The surface that this nanobody covers on its target, a fungal yippee-like protein, is mostly beta strand, bordered by loops and a bit of helix. Chemically it is a patchwork, with greasy isoleucine, leucine and methionine side chains lying among arginines, acids and glutamines.

The target sequence: MGFKRREYLNGSRIFGCARCGTHLTTIDSMVSRQFNGQHGRAYLFNTVVNIECGEPSDRTMTTGLHTVRDIQCVKCGIILGWKYDRAYEESQQYKEGKFILERNLLKDVEP

The starting nanobody: QVQLQESGGGLVQAGGSLRLSCAASGRTVSRYAMGWYRQAPGKEREFVATIGVLDDTEYADSVKGRFTISRDNAKNTVYLQMNSLKPEDTAVYYCAAAGPGGGGFGGKSEEAYGYWGQGTQVTVSS

In silico complex, binder last:
Amino acid sequence: MGFKRREYLNGSRIFGCARCGTHLTTIDSMVSRQFNGQHGRAYLFNTVVNIECGEPSDRTMTTGLHTVRDIQCVKCGIILGWKYDRAYEESQQYKEGKFILERNLLKDVEP
Amino acid sequence: QVQLQESGGGLVQAGGSLRLSCAASGRTVSRYAMGWYRQAPGKEREFVATIGVLDDTEYADSVKGRFTISRDNAKNTVYLQMNSLKPEDTAVYYCAAAGPGGGGFGGKSEEAYGYWGQGTQVTVSS
């Protein structure tokens, strides 16, 4: 067991908010690099910290109906991506409980 | 509830300029990707410009160099400055904001934008 402070992470590679550097997640939490946003790659992560979730909303995406909520940086407030609450297509249910972060809104930060 | 209200459209001669405004409520323009789209009669709605949360911008090739998207966080308003207007710029112009699952970076796909204004008419005469 190694609880870290909510605002600080340890690991081989830490991603922070591109605007303010607040720690968000680590490379070890990455599930998939196969997602794409409008202007670049988006990554699926198991765990993201130092975020606030917005209200859930149903959206029809190219992969079917999902319930998602926007996630914001707790320090500077920008939208970083979204959390999947539900995926109604069985093939997409592996996303439930996981987080999308847009690569261009992330930067490498020092531990 | 998110509401977007465009203004500033009108009739202008070719070569002229207009500045469109999009006043937002229920959503802070500095925290979400914002965009402009347009639709000419008989045509599909097309991408014009987007501004992301890092003030990164992208433009349709047809307007690049003539149009500039910006925002004023104090007024919670997004602008589209349109210079060197041509008759082919005649359209209804729509402001859009990223919806849930649309991300903070925006983009050219209409699917990223979950909230839309009612539109403002821009008419460019020869």
């Amino acid at each position: 067991m190694g609880f870290k402070r909510r605002e600080y992470l340890n690991g081989s590679r830490i991603f922070g908010c591109a605007r303010c550097g607040t720690h968000l997640t680590t490379i070890d939490s990455m599930v998939s690099r196969q997602f794409n946003g409008q202007h670049g790659r988006a990554y699926l992560f198991n765990t993201v910290v130092n975020i606030e979730c917005g209200e859930p909303s149903d959206r029809t995406m190219t992969t079917g109906l999902h319930t998602v909520r926007d996630i914001q940086c707790v320090k500077c407030g920008i939208i970083l991506g979204w959390k999947y609450d539900r995926a109604y297509e069985e093939s997409q249910q592996y996303k439930e409980g996981k987080f999308i972060l847009e690569r261009n809104l992330l930067k490498d930060v020092e531990p | 509830q998110v509401q977007l209200q465009e203004s500033g459209g009108g009739l202008v001669q070719a070569g002229g300029s207009l500045r469109l405004s999009c006043a937002a409520s229920g959503r802070t323009v500095s925290r979400y990707a914002m965009g402009w789209y347009r639709q000419a009669p008989g045509k599909e709605r097309e991408f014009v410009a987007t501004i992301g949360v890092l003030d990164d911008t992208e433009y349709a090739d047809s307007v690049k160099g003539r149009f500039t998207i910006s925002r004023d966080n104090a007024k919670n308003t997004v602008y589209l400055q349109m210079n060197s207007l041509k008759p082919e710029d005649t359209a209804v112009y729509y402001c859009a904001a990223a919806g849930p699952g649309g991300g903070g970076f925006g983009g050219k796909s209409e699917e990223a934008y979950g909230y839309w204004g009612q539109g403002t008419q821009v008419t460019v005469s020869s």

All structures and binding outcomes here are computed predictions, not measurements. Residues are numbered sequentially along each chain, with no antibody numbering scheme.

In the starting model, the nanobody's CDR1 loop runs along the target strand carrying Gly77 and Ile79. CDR2 sets Val53 and Leu54 against a patch formed by the target's Ala18, Arg19, Ile78 and Leu105. The long, glycine-rich CDR3 makes backbone hydrogen bonds to the target's His39, Arg59, Asp70 and Glu102, and rests its Phe105 against the helix. Each round edits the parent, meaning the best design so far, and is judged against it.

Round 1 tries Leu54Glu in CDR2, and the variant is predicted to bind far less strongly. The leucine nestles against the target's Ala18, Arg19 and Leu105, whereas with glutamate the model finds no reliable placement for the nanobody. An acid near an arginine looks attractive, but the cost of pressing a charge onto a partly hydrophobic patch probably outweighs that. Leu54 stays.

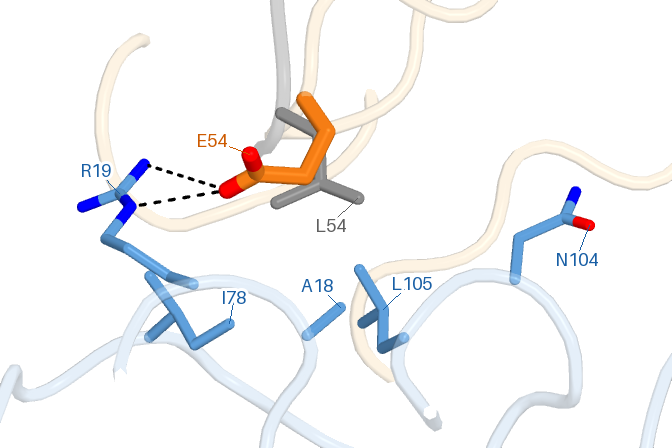
Leu54Glu, with the old side chain in gray, the new one in orange, and target residues including Ala18, Arg19 and Leu105 in blue. Each close-up shows one of several predicted models, with close polar atoms joined by dashes; the text counts only contacts that most of the models share.

In round 2, Gly101Phe in CDR3 is expected to impair binding. The glycine's backbone hydrogen-bonds to the target's Asp70, and the phenylalanine version has no dependable docked structure. Glycine fits tight spaces and takes backbone angles that other residues resist, and either property could matter here.

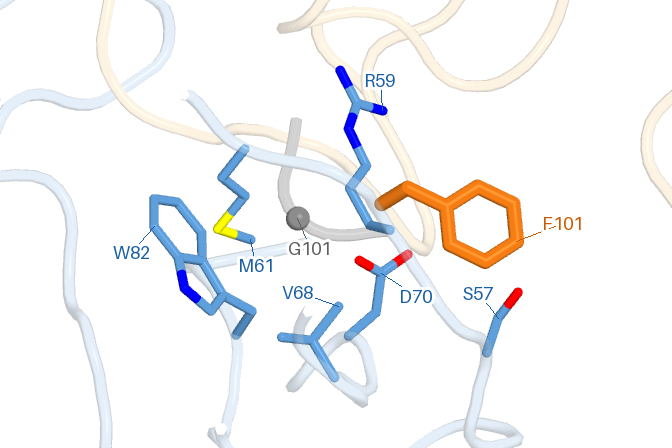
Gly101Phe among the target's Met61, Val68, Asp70 and Trp82.

Engineered into the parent in round 3, the CDR1 edit Arg31Asn tightens predicted binding. Like the arginine, the asparagine lies against the target's Gly77 and pairs backbone to backbone with its Ile79. It also reaches the target's Ile78 and hydrogen-bonds to its Arg19, while the binder's neighbouring Tyr32 gains a hydrogen bond to target Gln72. A short, neutral amide plausibly suits the vicinity of Arg19 better than another positive charge does. This design becomes the parent.

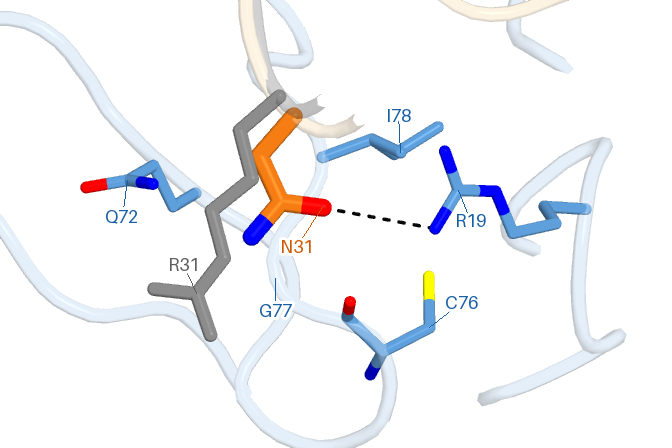
Arg31Asn beside the target's Arg19, Gln72, Gly77 and Ile78.

Round 4 pairs Leu54Asn in CDR2 with Gly103Phe in CDR3, and the variant is modelled to bind much more weakly. In the parent, Leu54 covers its patch and Gly103 just grazes the target's Ile79, Trp82 and Glu102. The variant cannot be placed with confidence. Lost hydrophobic contact or added bulk could be responsible, and the round cannot separate them.

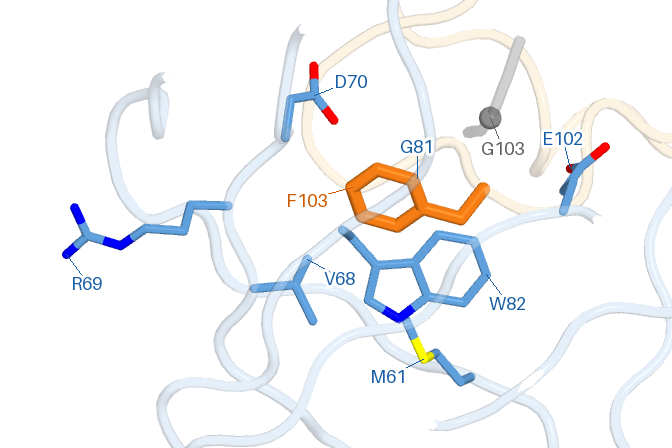
Gly103Phe near the target's Asp70, Trp82 and Glu102.

Glu111Trp, the CDR3 edit of round 5, is predicted to improve binding. In the current parent, the glutamate only skims the target's Gln38 and Arg59. Tryptophan packs against both and against target Met61, bonds through its backbone to Arg59, and hydrogen-bonds to the backbone of target Thr60. Its broad ring suits methionine and the flat face of arginine, which apparently more than repays the loss of backbone bonds from the binder's Phe105 and Gly107 to target His39. Trp111 joins Asn31 in the parent.

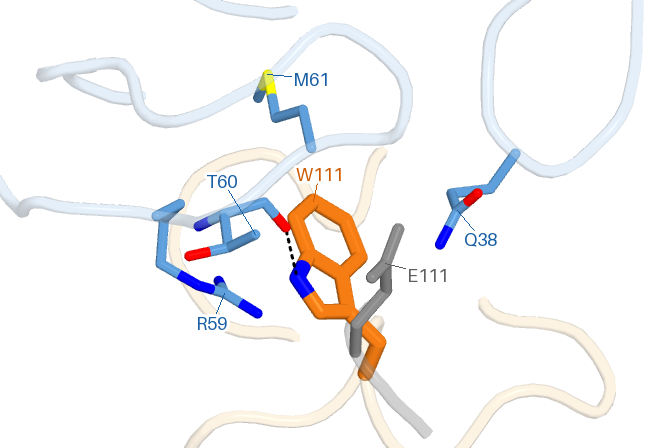
Glu111Trp with the target's Gln38, Arg59, Thr60 and Met61.

Built into CDR3 together in round 6, Gly99His and Lys108Leu greatly loosen predicted binding. Gly99 lies at the fringe of the target's Arg59 and Asp70, and Lys108 has no consistent partner on the target. No convincing complex emerges for the variant. Histidine may crowd the start of the loop, but neither edit can be singled out, and both are dropped.

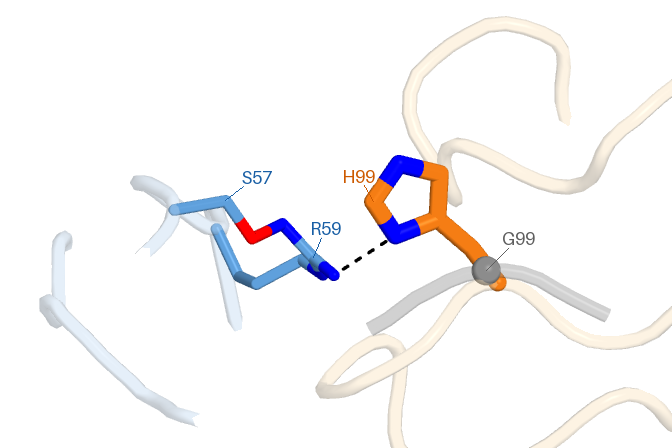
Gly99His near the target's Ser57 and Arg59.

The Trp111Leu variant of round 7 is expected to bind less strongly. Leucine keeps the backbone bond to the target's Arg59 but gives up the ring's packing and the bond to its Thr60. Elsewhere, the binder's Ala33 and Phe105 pick up contacts in this area, while Tyr32 and Gly104 lose their bonds to target Gln72 and Glu102. Hydrophobicity alone seems insufficient at this position, and the tryptophan stays.

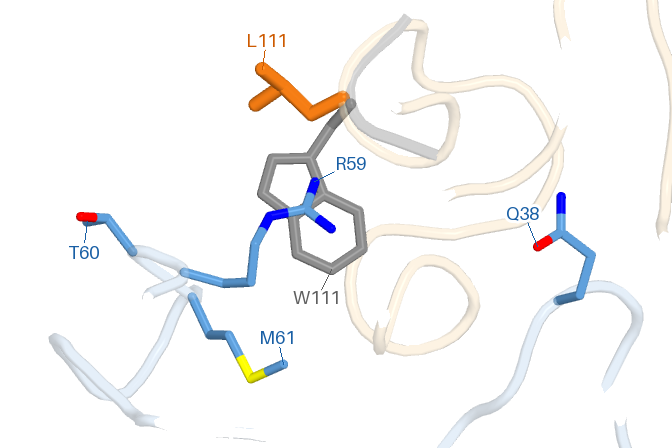
Trp111Leu beside the target's Gln38, Arg59, Thr60 and Met61.

In round 8, Asn31Tyr in CDR1 and Leu54Tyr in CDR2 are computed to impair binding severely. The parent's Asn31 hydrogen-bonds to target Arg19 and its Leu54 leans on target Leu105, but with the tyrosines the binding geometry becomes uncertain. Either ring might be too large for its site.

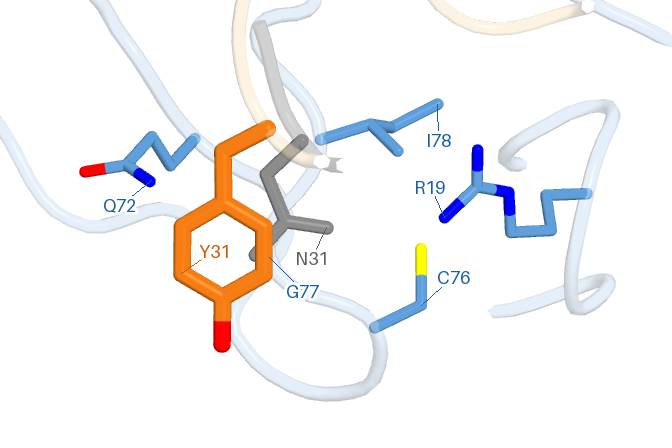
Asn31Tyr next to the target's Arg19, Gly77 and Ile78.

Added to the parent in round 9, Glu58Leu in CDR2 and Gly114Ala in CDR3 tighten modelled binding. Neither original residue touches the target consistently. Afterwards, Leu58 merely brushes the target's His39, and Ala114 still has no lasting contact. The contacts do not explain the gain or show which edit supplies it. Both are carried forward.

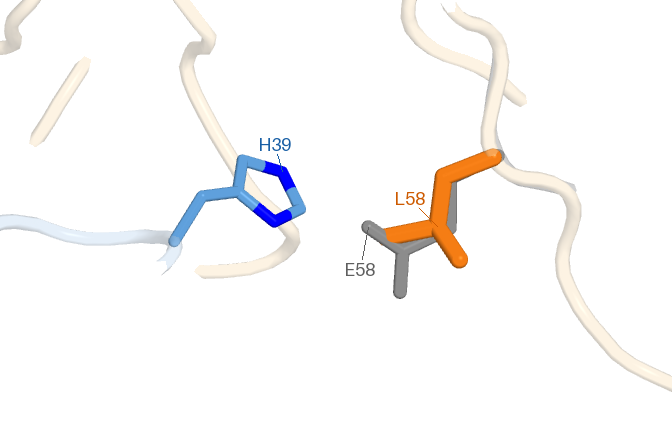
Glu58Leu and the target's His39.

Round 10 makes the CDR3 variant Gly103Asn, which is predicted to bind far less strongly. Where glycine sits lightly by the target's Ile79, Trp82 and Glu102, asparagine presses against its Gln38 and Glu102. The binder's other residues pay for this: Gly104 loses its backbone bond to Glu102, Phe105 stops packing there, and Trp111 leaves Gln38. The new side chain appears to displace more useful interactions than it adds.

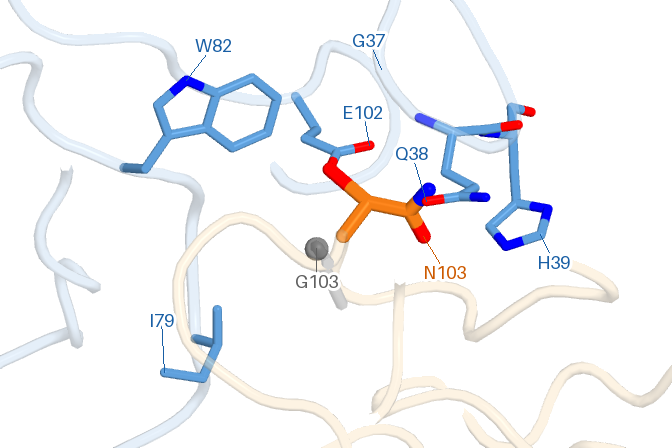
Gly103Asn among the target's Gln38, His39, Trp82 and Glu102.

Ser109Asp and Ala112Leu, combined in CDR3 in round 11, are expected to weaken binding. Ser109 lightly touches the target's Gln38 and Ala112 packs against it. Their replacements both lose that contact, with Leu112 only grazing target Arg59. The binder's Trp111 also comes away from Gln38 and Arg59 and loses its bond to target Thr60. The pair may unsettle the stretch of loop that positions the tryptophan.

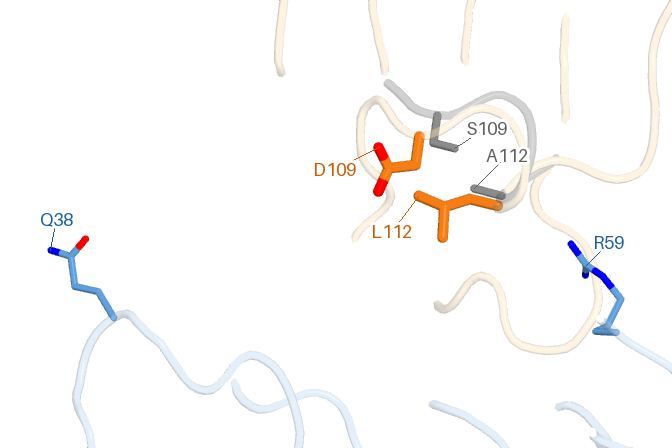
Ser109Asp and Ala112Leu with the target's Gln38 and Arg59.

Introduced alone in round 12, Ser109Ala sharply loosens predicted binding. Alanine touches the target's Gln38 as faintly as serine does, so direct contact explains little. Although the binder's Gly106 gains a backbone bond to Gln38, Trp111 loses its hold on target Thr60 and Met61. One possibility is that the serine hydroxyl helps shape CDR3.

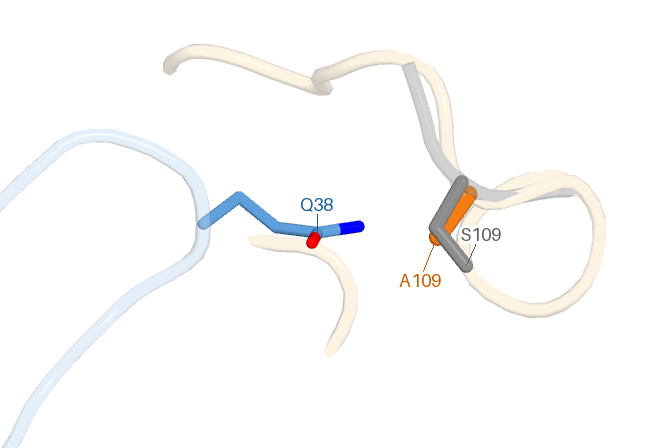
Ser109Ala beside the target's Gln38.

The Gly101Asn variant in round 13 is modelled to bind less strongly. Asparagine keeps the backbone bond to the target's Asp70 and adds packing against its Met61, Val68 and Trp82, but the binder's Trp111 loses contact with Met61. Taken with the earlier phenylalanine, this suggests that a side chain here interferes with how the rest of CDR3 settles.

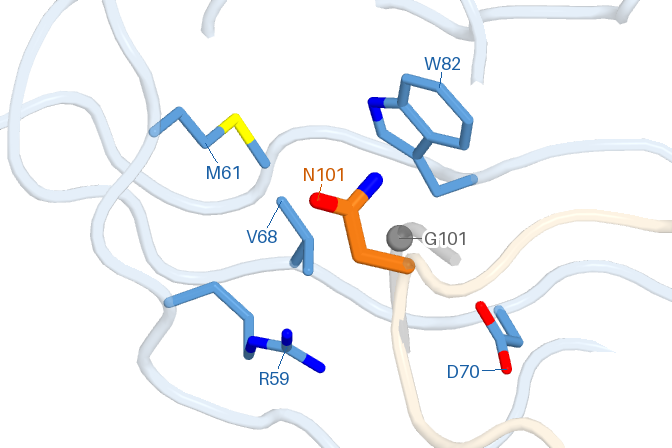
Gly101Asn among the target's Met61, Val68, Asp70 and Trp82.

In round 14, Gly103Leu is predicted to impair binding greatly. Leucine replaces glycine's glancing contacts with packing against the target's His39 and Glu102, the very residues that the binder's Phe105 now loses. Gly101 also gives up its bond to target Asp70, which forms a salt bridge with the binder's Arg27. Since polar and hydrophobic replacements both fare poorly, the likely problem is having a side chain of this size here at all.

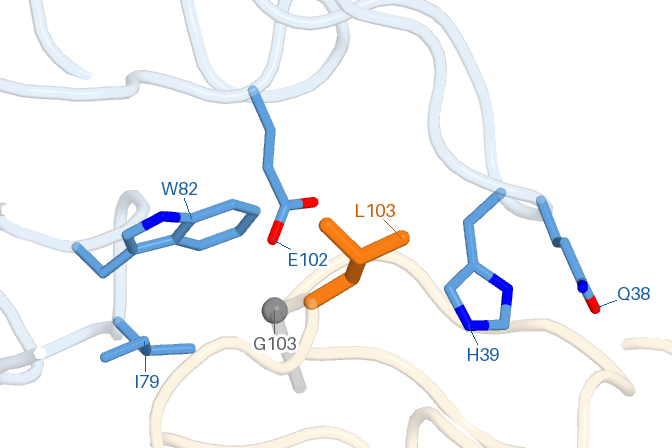
Gly103Leu near the target's His39, Ile79, Trp82 and Glu102.

Placed in the parent's CDR3 in round 15, Pro100Asp loosens computed binding by a wide margin. Proline rests on the target's Ser57 and bonds through its backbone to target Arg59. Aspartate packs against Arg59 and makes a backbone bond to target Asp70, bringing negative charges close together. The nanobody shifts, its Phe105 leaves target Glu102 and Leu105, and its Trp111 loses the Thr60 bond. Repulsion and the loss of proline's rigidity may both contribute.

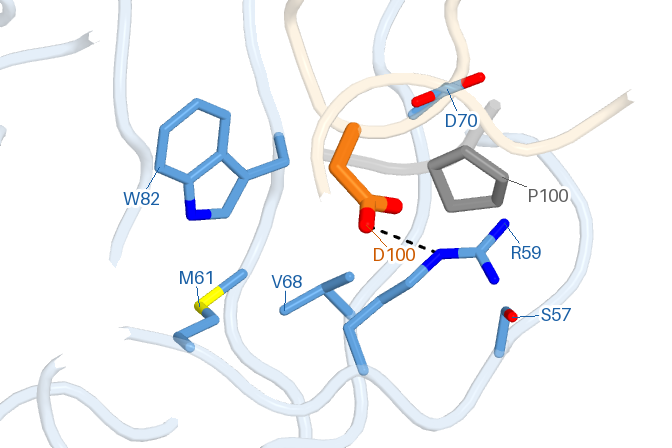
Pro100Asp with the target's Ser57, Arg59 and Asp70.

Round 16 combines Asn31Ser in CDR1 with Leu54Ile in CDR2, and the variant is expected to bind far more weakly. Serine keeps the backbone pairing with target Ile79 and bonds to the backbone of target Gly77, but lacks asparagine's packing and its bond to Arg19. Isoleucine holds the target's Leu105 but not its Ala18, and the binder's Phe105 slips off target Glu102. Both edits look conservative, yet each sheds contacts, and their shares of the loss are unknown.

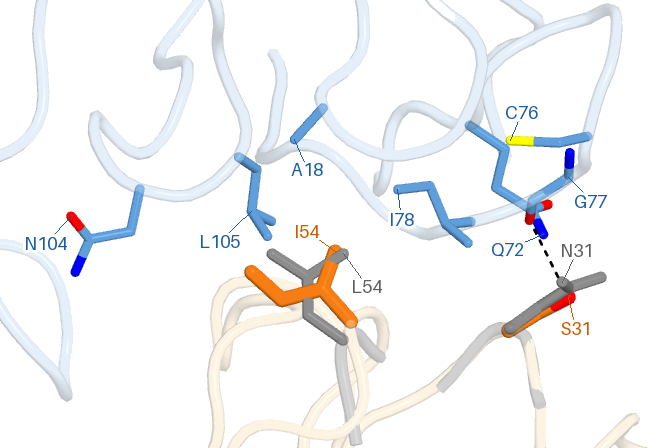
Asn31Ser and Leu54Ile with the target's Ala18, Gly77, Ile78 and Leu105.

Ser30Arg, made in CDR1 in round 17, makes essentially no difference to predicted binding. The backbone bond to the target's Arg19 survives, and the new side chain packs against that arginine. Added contact and repulsion between positive charges may roughly cancel. The parent keeps Ser30.

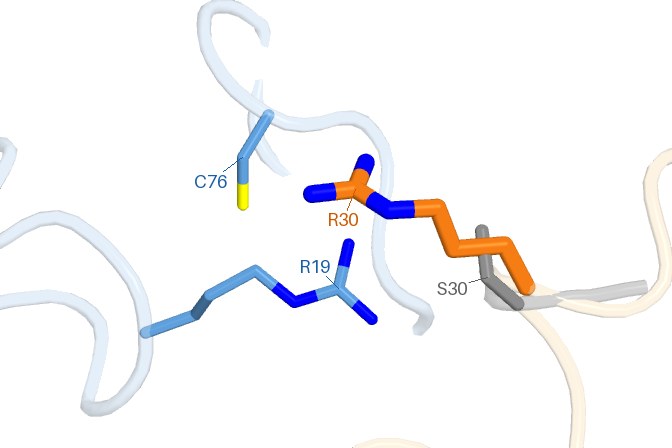
Ser30Arg beside the target's Arg19 and Cys76.

Engineered into the parent by itself in round 18, Leu54Tyr greatly loosens modelled binding. Leucine fits against the target's Ala18 and Leu105, while tyrosine leaves the nanobody without a trustworthy docking position. The ring is probably too bulky for this patch. This edit could account for the result in round 8, although the effect of Asn31Tyr remains unknown.

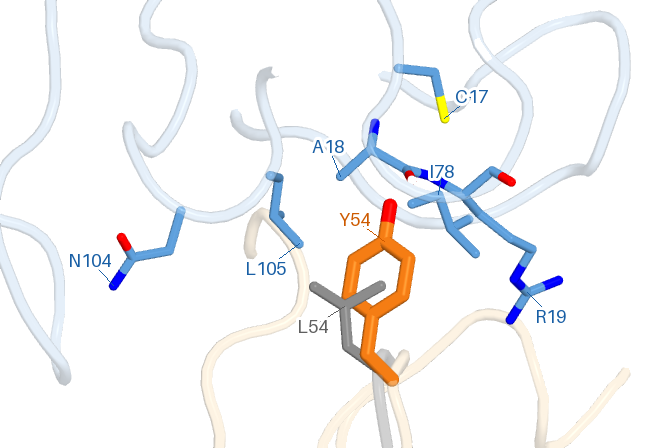
Leu54Tyr, laid onto the parent's pose, near the target's Ala18, Arg19 and Leu105.

The best design overall is the one from round 9, carrying Arg31Asn, Glu58Leu, Glu111Trp and Gly114Ala. It is predicted to bind far better than the starting nanobody, and its interface is modelled with confidence.

Its sequence: QVQLQESGGGLVQAGGSLRLSCAASGRTVSNYAMGWYRQAPGKEREFVATIGVLDDTLYADSVKGRFTISRDNAKNTVYLQMNSLKPEDTAVYYCAAAGPGGGGFGGKSEWAYAYWGQGTQVTVSS

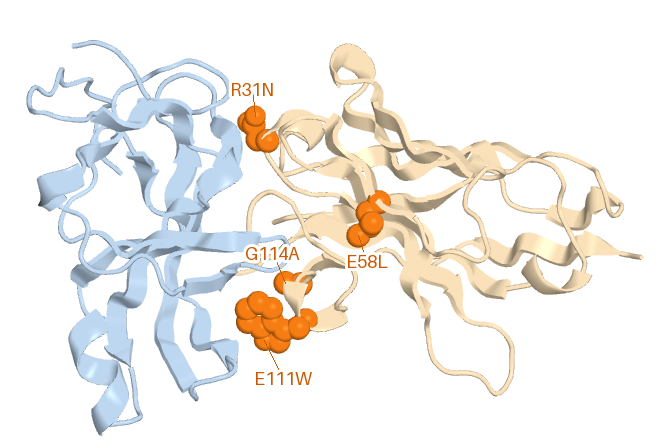
The whole final complex, with the target in pale blue, the binder in pale orange, and side chains that differ from the start as orange spheres.

So what does this target want from a binder? In CDR1, the predictions favor a compact, neutral amide at position 31, able to hydrogen-bond to the target's Arg19 while the backbone pairs with its Ile79 and the binder's Tyr32 reaches Gln72. In CDR2, they favor aliphatic packing from Val53 and Leu54 around the target's Leu105. Leucine's shape seems to matter: glutamate and tyrosine each fare much worse, as do asparagine and isoleucine in the company of other edits.

In CDR3, the predictions favor a large aromatic hydrogen-bond donor, Trp111, against the target's Gln38, Arg59, Thr60 and Met61, with the binder's Phe105 covering target His39 and the helix. They also favor keeping Pro100, Gly101, Gly103 and Ser109, which appear to let the loop seat those rings and offer its backbone to the target's Arg59, Asp70 and Glu102. The binder's Leu58 and Ala114 help as a pair, for reasons the contacts leave open.

The changes to avoid, by these models, are bulk in place of the glycines at 101 and 103, an acid at position 100 next to the target's Asp70, and a charge or ring at position 54. Above all, they disfavor new contacts that come at the expense of those that Phe105 and Trp111 already make.